Side-chain preferences of a nanobody against a bacterial calcium-binding protein

The site on this bacterial calcium-binding protein poses a mixed chemical problem. Small and hydrophobic residues share a helical surface with carboxylates, and more charges lie on the strands nearby, so a binder must cover nonpolar surface without leaving buried polar groups unpaired. Every structure and outcome described here comes from prediction, and none was measured.

Target sequence: MPQLVHTPNSQLAGLFTMMEDNLRLPFETEIFGLKVTVERIDLTEGDEIVAVCKRSGKRQKVPILDLSLPSPPPEGAEWIAAYRYWRRGLQ

Starting nanobody (VHH) sequence: EVQLVESGGGLVQPGGSLTLSCAASGSISNLYRMAWYRQAPGKKRELVAGIFNSGKTFYMDSVKGRFTISRDNAKNSVYLQMNSLRAEDTAVYYCAAKRRTYDGIETYWGQGTLVTVSS

Predicted starting complex, target first:
Amino acid sequence: MPQLVHTPNSQLAGLFTMMEDNLRLPFETEIFGLKVTVERIDLTEGDEIVAVCKRSGKRQKVPILDLSLPSPPPEGAEWIAAYRYWRRGLQ
Amino acid sequence: EVQLVESGGGLVQPGGSLTLSCAASGSISNLYRMAWYRQAPGKKRELVAGIFNSGKTFYMDSVKGRFTISRDNAKNSVYLQMNSLRAEDTAVYYCAAKRRTYDGIETYWGQGTLVTVSS
């Protein structure tokens, strides 16, 4: 579980940092049936964690919660689940 | 290339306070986050607190309410004010900084400063 108990901005920054520190990158997955490589993650100005995905030499930013994880998931994927849970709590 | 130099560690009694400093030099304009990590004997290095270039801060639950991170941009320095210290805070404290490059992310580490909390 994330160990953040402050404002939403502080919690997001901490979640991103834990994810960045612990998620094994790069990893492969699929988006709409197409293979992509997730090379890194970023935190956008809109306060969203995105994956930087590469396919055929081109990069695209995709919300990390929209990714299907591979089987088995990459090391550190529990932080993606923590982020999903946190996002649901902000509805 | 970025150099990080920590200072301020020492021996302190439980309940005491210390301020750690981390001075950054070199190619520092593209640093997007600075953070403190600590490593106690026999344990993995763990995140403590951090500050992004935007000014956003975060703290792990184990130090929340006791530690405060701050930044002085004129001195290119980050500080960790540690209050109400406990024996479990004993560790070598490391400053780390991340820089985004076109090929990825570079992480820089200082040499560490020892904090011992002991009665």

Residues are numbered sequentially along each chain, not by an antibody scheme. In the starting model, binder Phe52 and Phe58 of CDR2 cover the target helix around Ala13, and framework Leu47 rests against target Thr17 and Met18. Binder Tyr32, Arg33, Tyr37 and Lys98 gather around target Glu20 and Asp21, while binder Arg100 pairs with target Asp42. Each mutant is made from and compared with the reference, meaning the best design so far.

Lys56Val, in CDR2, outperforms the starting design in silico by a wide margin and becomes the reference. The lysine touches target Asn9 and forms a salt bridge with target Asp47, whereas valine keeps only the Asn9 contact. Elsewhere, binder Arg33 trades its salt bridge with target Asp21 for a hydrogen bond to Thr17, and binder Arg100 no longer sits near the like charge of target Arg40. A compact, uncharged side chain may be cheaper to bury here, although these indirect changes could also contribute.

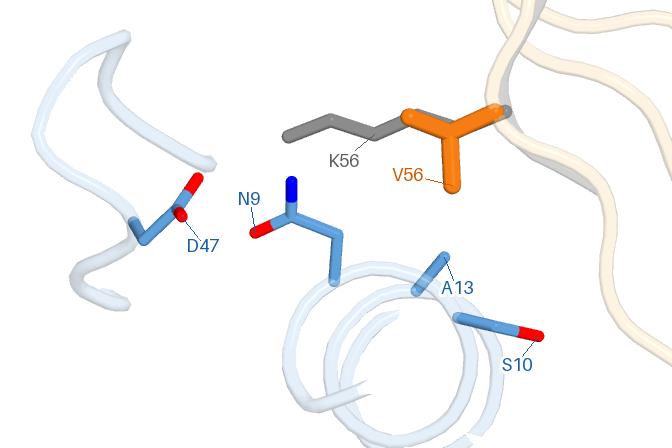
Lys56Val is shown with the old side chain in gray, the new one in orange, and target Asn9, Ser10, Ala13 and Asp47 in blue. The close-ups each come from a single predicted structure, whose polar contacts are dashed; some don't hold up in repeat predictions, and the text doesn't count them.

Ile105Val, in CDR3, performs on a par with the reference and is not kept. Isoleucine lies against target Arg40, while the shorter valine only grazes Arg40 and Glu20, which suggests that this contact contributes little.

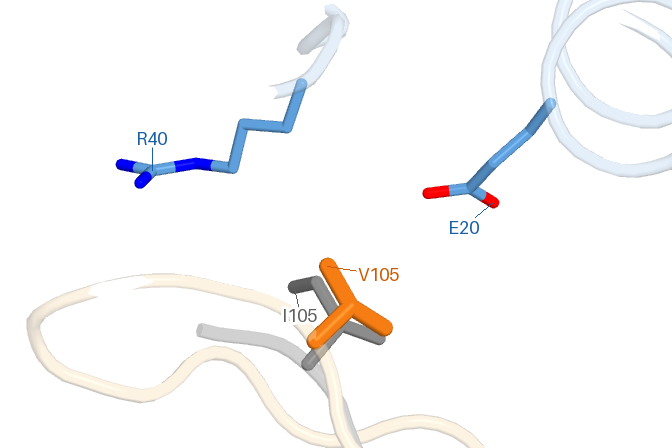
Ile105Val is shown with target Glu20 and Arg40.

With Tyr32Trp, in CDR1, the design underperforms heavily in silico. The tyrosine's hydrogen bond to target Glu20 gives way to an indole contact with target Phe16. Binder Lys98 gains a salt bridge with Glu20, but binder Phe52 parts from Phe16 and binder Ile105 from target Arg40. The larger ring appears to sacrifice a polar bond and unsettle other packing.

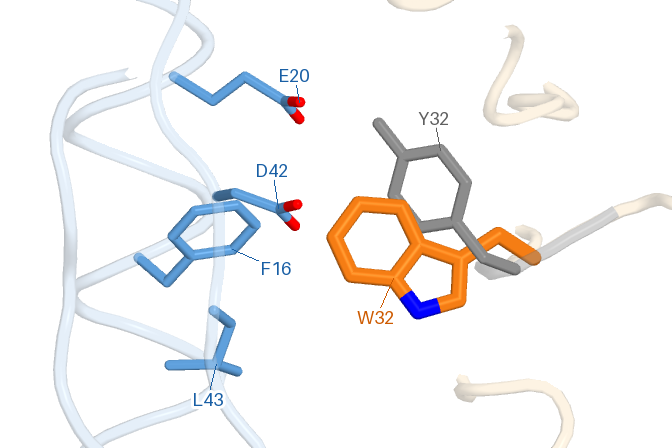
Tyr32Trp is shown among target Phe16, Glu20, Asp42 and Leu43.

Tyr32Phe also greatly underperforms the reference. Phenylalanine keeps the ring but cannot donate a hydrogen bond to target Glu20, and it makes no lasting contact with the target. Since only the hydroxyl is removed, that group is probably what makes tyrosine valuable here.

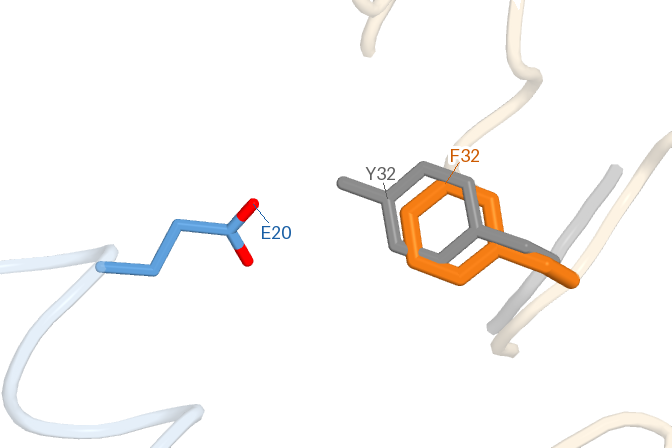
Tyr32Phe is shown with target Glu20.

The Ile105Met mutant is level with the reference in silico, so isoleucine stays. The flexible methionine lies against target Glu20 instead of Arg40, an exchange of partners with no evident net benefit.

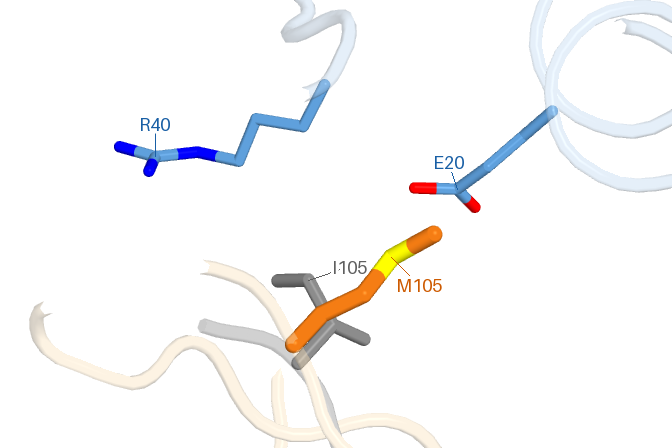
Ile105Met is drawn with target Glu20 and Arg40.

Tyr32Lys underperforms the reference. Lysine could in principle replace the hydrogen bond to target Glu20 with a salt bridge, yet it finds no stable partner. Instead, binder Lys98 pairs with target Glu20 and Asp21, binder Arg33 loses hold of target Thr17, and binder Arg100 again approaches target Arg40. A complementary charge seems to be no substitute for a well-placed donor.

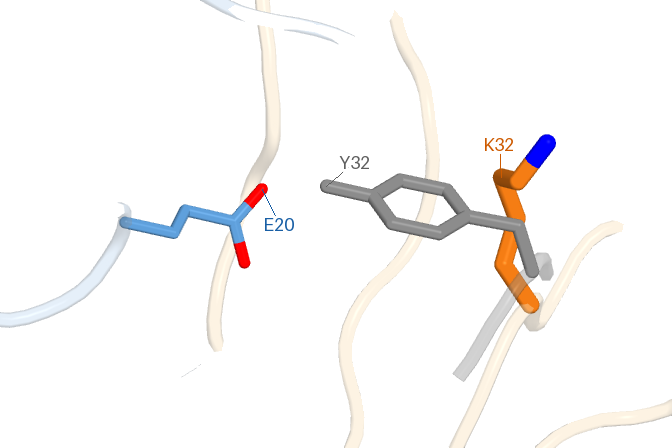
Tyr32Lys is drawn with target Glu20.

In CDR2, Phe58Gln underperforms by a large margin in silico. Phenylalanine lies across target Ala13, Gly14 and Thr17, and with glutamine the binder can no longer be placed reliably. Alanine and glycine leave a shallow, open patch on a helix, which plausibly suits a flat ring better than a polar amide.

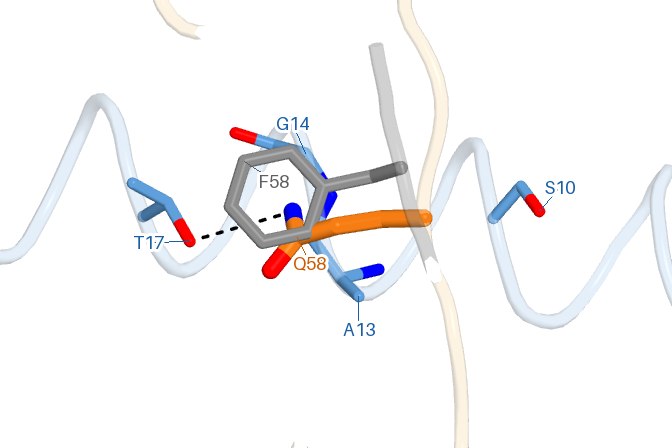
Phe58Gln is shown with target Ser10, Ala13, Gly14 and Thr17.

Phe58Asn likewise underperforms severely. Its binding geometry is too uncertain for new contacts to be assigned, but this still shorter amide would be expected to cover little of the patch around target Gly14.

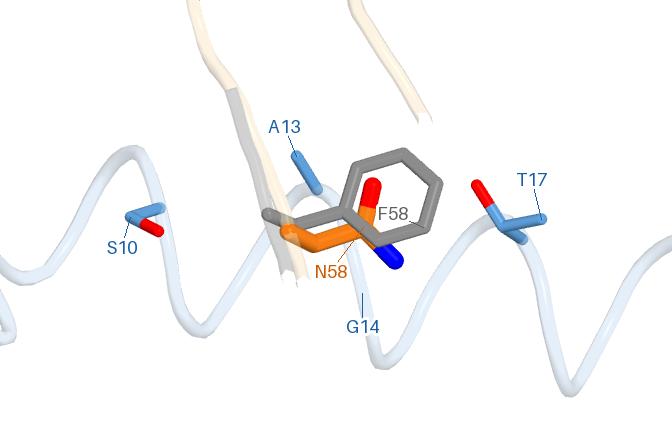
Phe58Asn, overlaid on the pose of the earlier design, is shown with target Ser10, Ala13, Gly14 and Thr17.

The Phe58Met mutant strongly underperforms the reference too, and yields no dependable model of the complex. Methionine is nonpolar and fairly large, so hydrophobicity alone does not appear to replace the ring against the target helix.

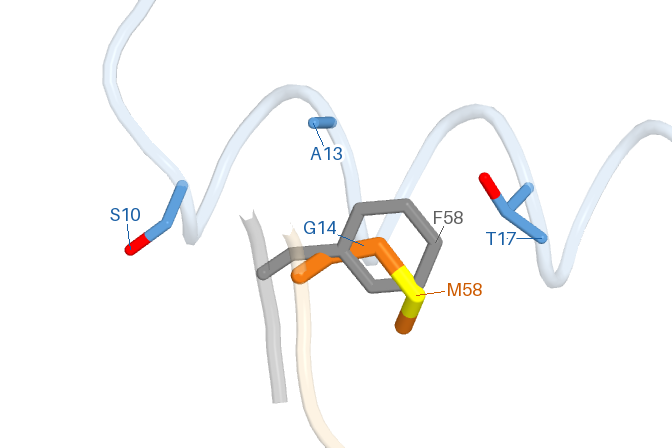
Phe58Met is drawn with target Ser10, Ala13, Gly14 and Thr17.

Phe52Trp, also in CDR2, underperforms in silico. Tryptophan retains the contacts with target Ala13 and Phe16 and reaches Thr7 and Pro8, but the binder shifts on the target. Binder Tyr32 now meets target Val5, and binder Ser54 and Val56 meet Thr7, while binder Lys64 and Ile105 lose their packing against target His6 and Arg40, respectively. The indole may be too bulky for the original arrangement, and the added contacts do not compensate.

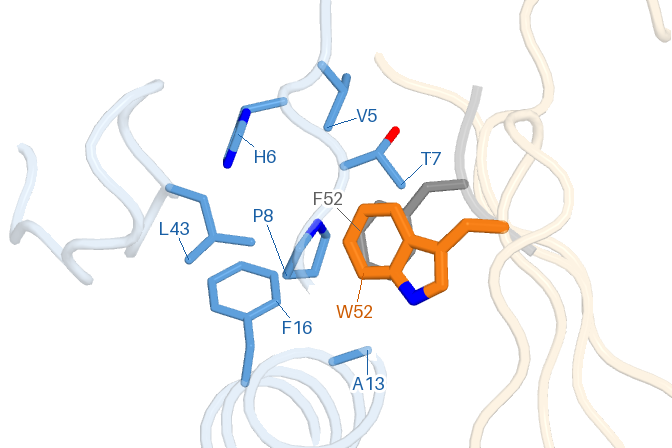
Phe52Trp is shown with target residues including Thr7, Pro8, Ala13 and Phe16.

Arg100Lys, in CDR3, makes no appreciable difference and is not carried forward. Either cation forms the salt bridge with target Asp42, so charge may matter more than shape here. The hydrogen bond from binder Arg33 to target Thr17 disappears without apparent cost.

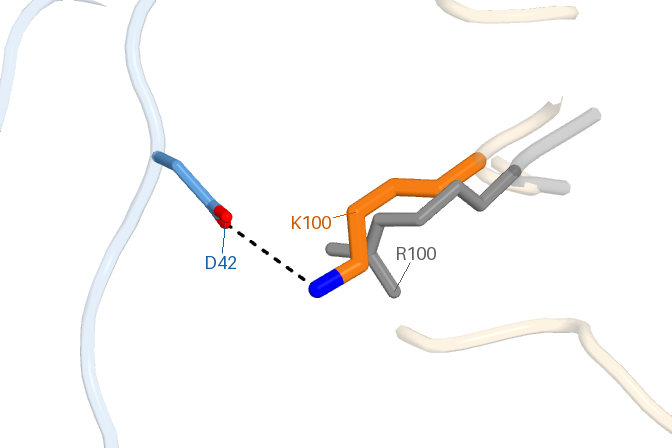
Arg100Lys is shown with target Asp42.

With Ile105Trp, the design underperforms the reference. Tryptophan touches target Arg40 as isoleucine does, and binder Arg33 loses its hydrogen bond to target Thr17. The same loss is tolerated in Arg100Lys, so the contacts do not fully explain this result; the added bulk is a possible cause.

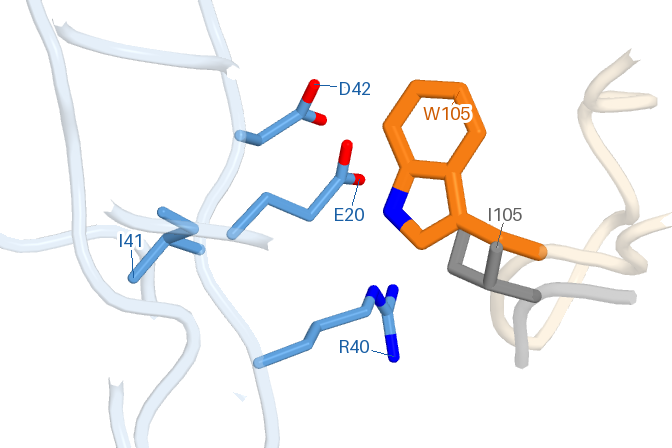
Ile105Trp is shown among target Glu20, Arg40, Ile41 and Asp42.

Phe58Leu underperforms sharply in silico, and the binder's placement is again uncertain. Leucine is hydrophobic but branched rather than flat. Taken with the glutamine, asparagine and methionine mutants, this suggests that target Ala13, Gly14 and Thr17 call for a broad aromatic face.

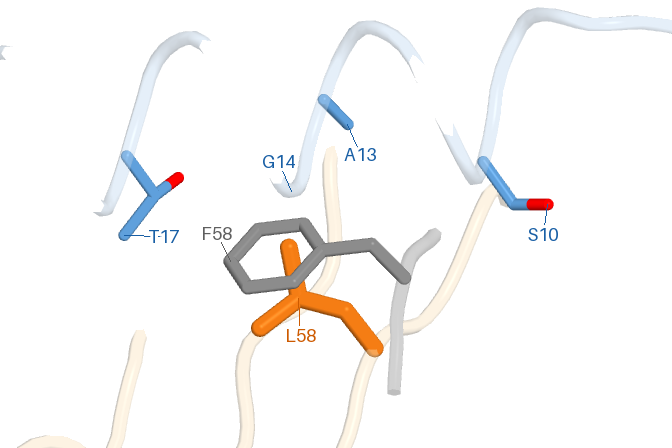
Phe58Leu is shown with target Ser10, Ala13, Gly14 and Thr17.

Phe52Met outperforms the reference in silico, making Phe52Met+Lys56Val the new reference. Methionine preserves the contacts with target Ala13 and Phe16, and binder Tyr32 now also rests against Phe16. A slimmer, flexible chain may fit this space while leaving room for the tyrosine, which is consistent with the poorer showing of tryptophan at this position.

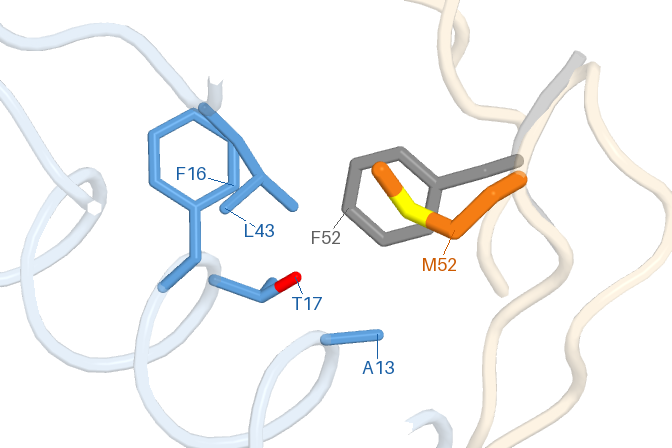
Phe52Met is drawn with target Ala13, Phe16, Thr17 and Leu43.

The CDR2 edit Tyr59Asn roughly matches the reference and is not adopted. Tyrosine only brushes target His6, and asparagine is similarly marginal against target Gln3, as expected at the rim of an interface. Binder Phe58 gains a contact with target Ser10, to no clear advantage.

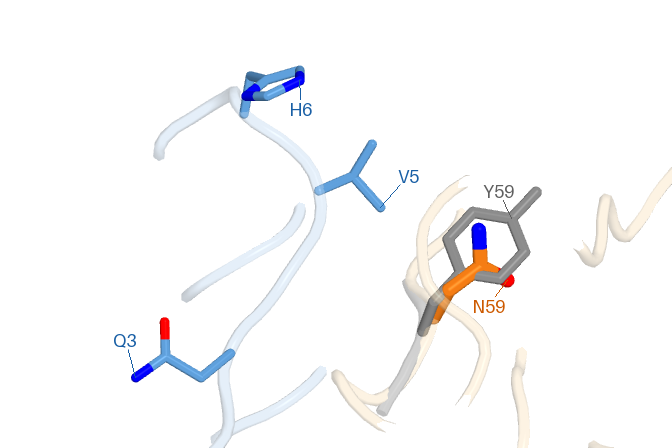
Tyr59Asn is shown with target Gln3, Val5 and His6.

Leu31Phe, in CDR1, outperforms the reference in silico and is carried forward. Neither side chain makes persistent contact with the target, so the contacts do not explain the gain. An effect on the loop that presents binder Tyr32 and Arg33 is conceivable.

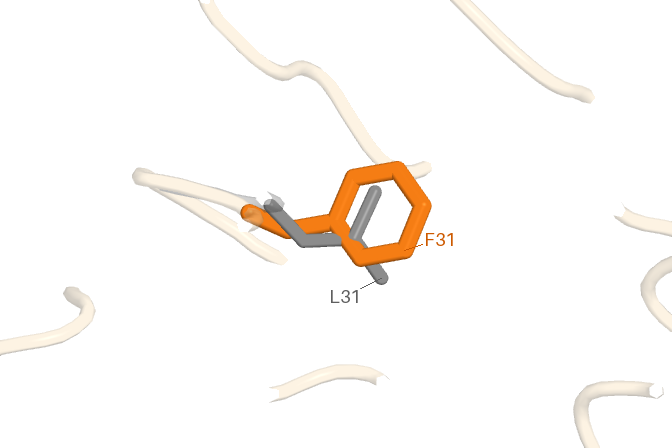
Leu31Phe is shown with no target residue near enough to be drawn.

Val56Ile ties approximately with the reference, and valine is retained. Both β-branched side chains sit against target Asn9 and Ser10, and the extra carbon finds no new partner.

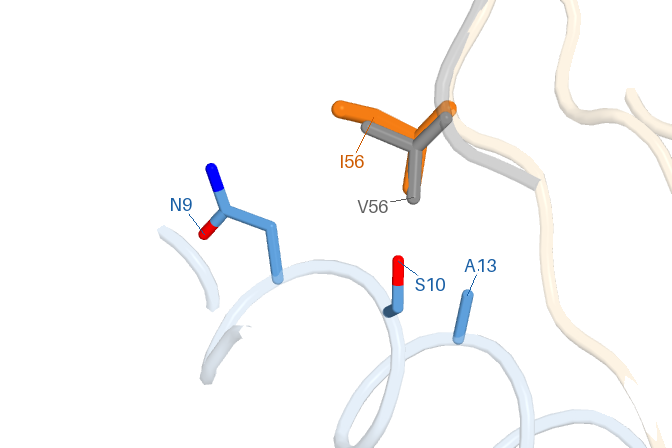
Val56Ile is shown with target Asn9, Ser10 and Ala13.

The best design overall is Leu31Phe+Phe52Met+Lys56Val, which far outperforms the start in silico and has a confidently predicted interface.

Final sequence: EVQLVESGGGLVQPGGSLTLSCAASGSISNFYRMAWYRQAPGKKRELVAGIMNSGVTFYMDSVKGRFTISRDNAKNSVYLQMNSLRAEDTAVYYCAAKRRTYDGIETYWGQGTLVTVSS

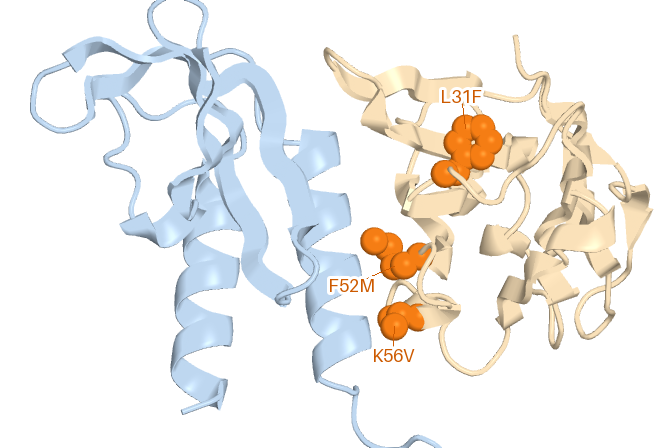
The whole final complex is shown with the target in pale blue, the binder in pale orange, and the side chains that differ from the start as orange spheres.

The predictions favor a binder anchored by Phe58, whose ring covers target Ser10, Ala13, Gly14 and Thr17, and by Tyr32, whose hydroxyl bonds to target Glu20. Around these, they favor a flexible methionine at binder position 52 against target Ala13 and Phe16, a β-branched nonpolar residue at 56 beside target Asn9 and Ser10, and, for unclear reasons, phenylalanine at 31. Either arginine or lysine serves at binder position 100 opposite target Asp42, while 105 accepts isoleucine, valine or methionine. Binder Arg33, Tyr37 and Leu47 also meet the helix, but no edit tests them. The changes to avoid, on these predictions, are replacing Tyr32, putting an amide or aliphatic side chain at 58, restoring lysine at 56, and introducing bulky tryptophan at 52 or 105.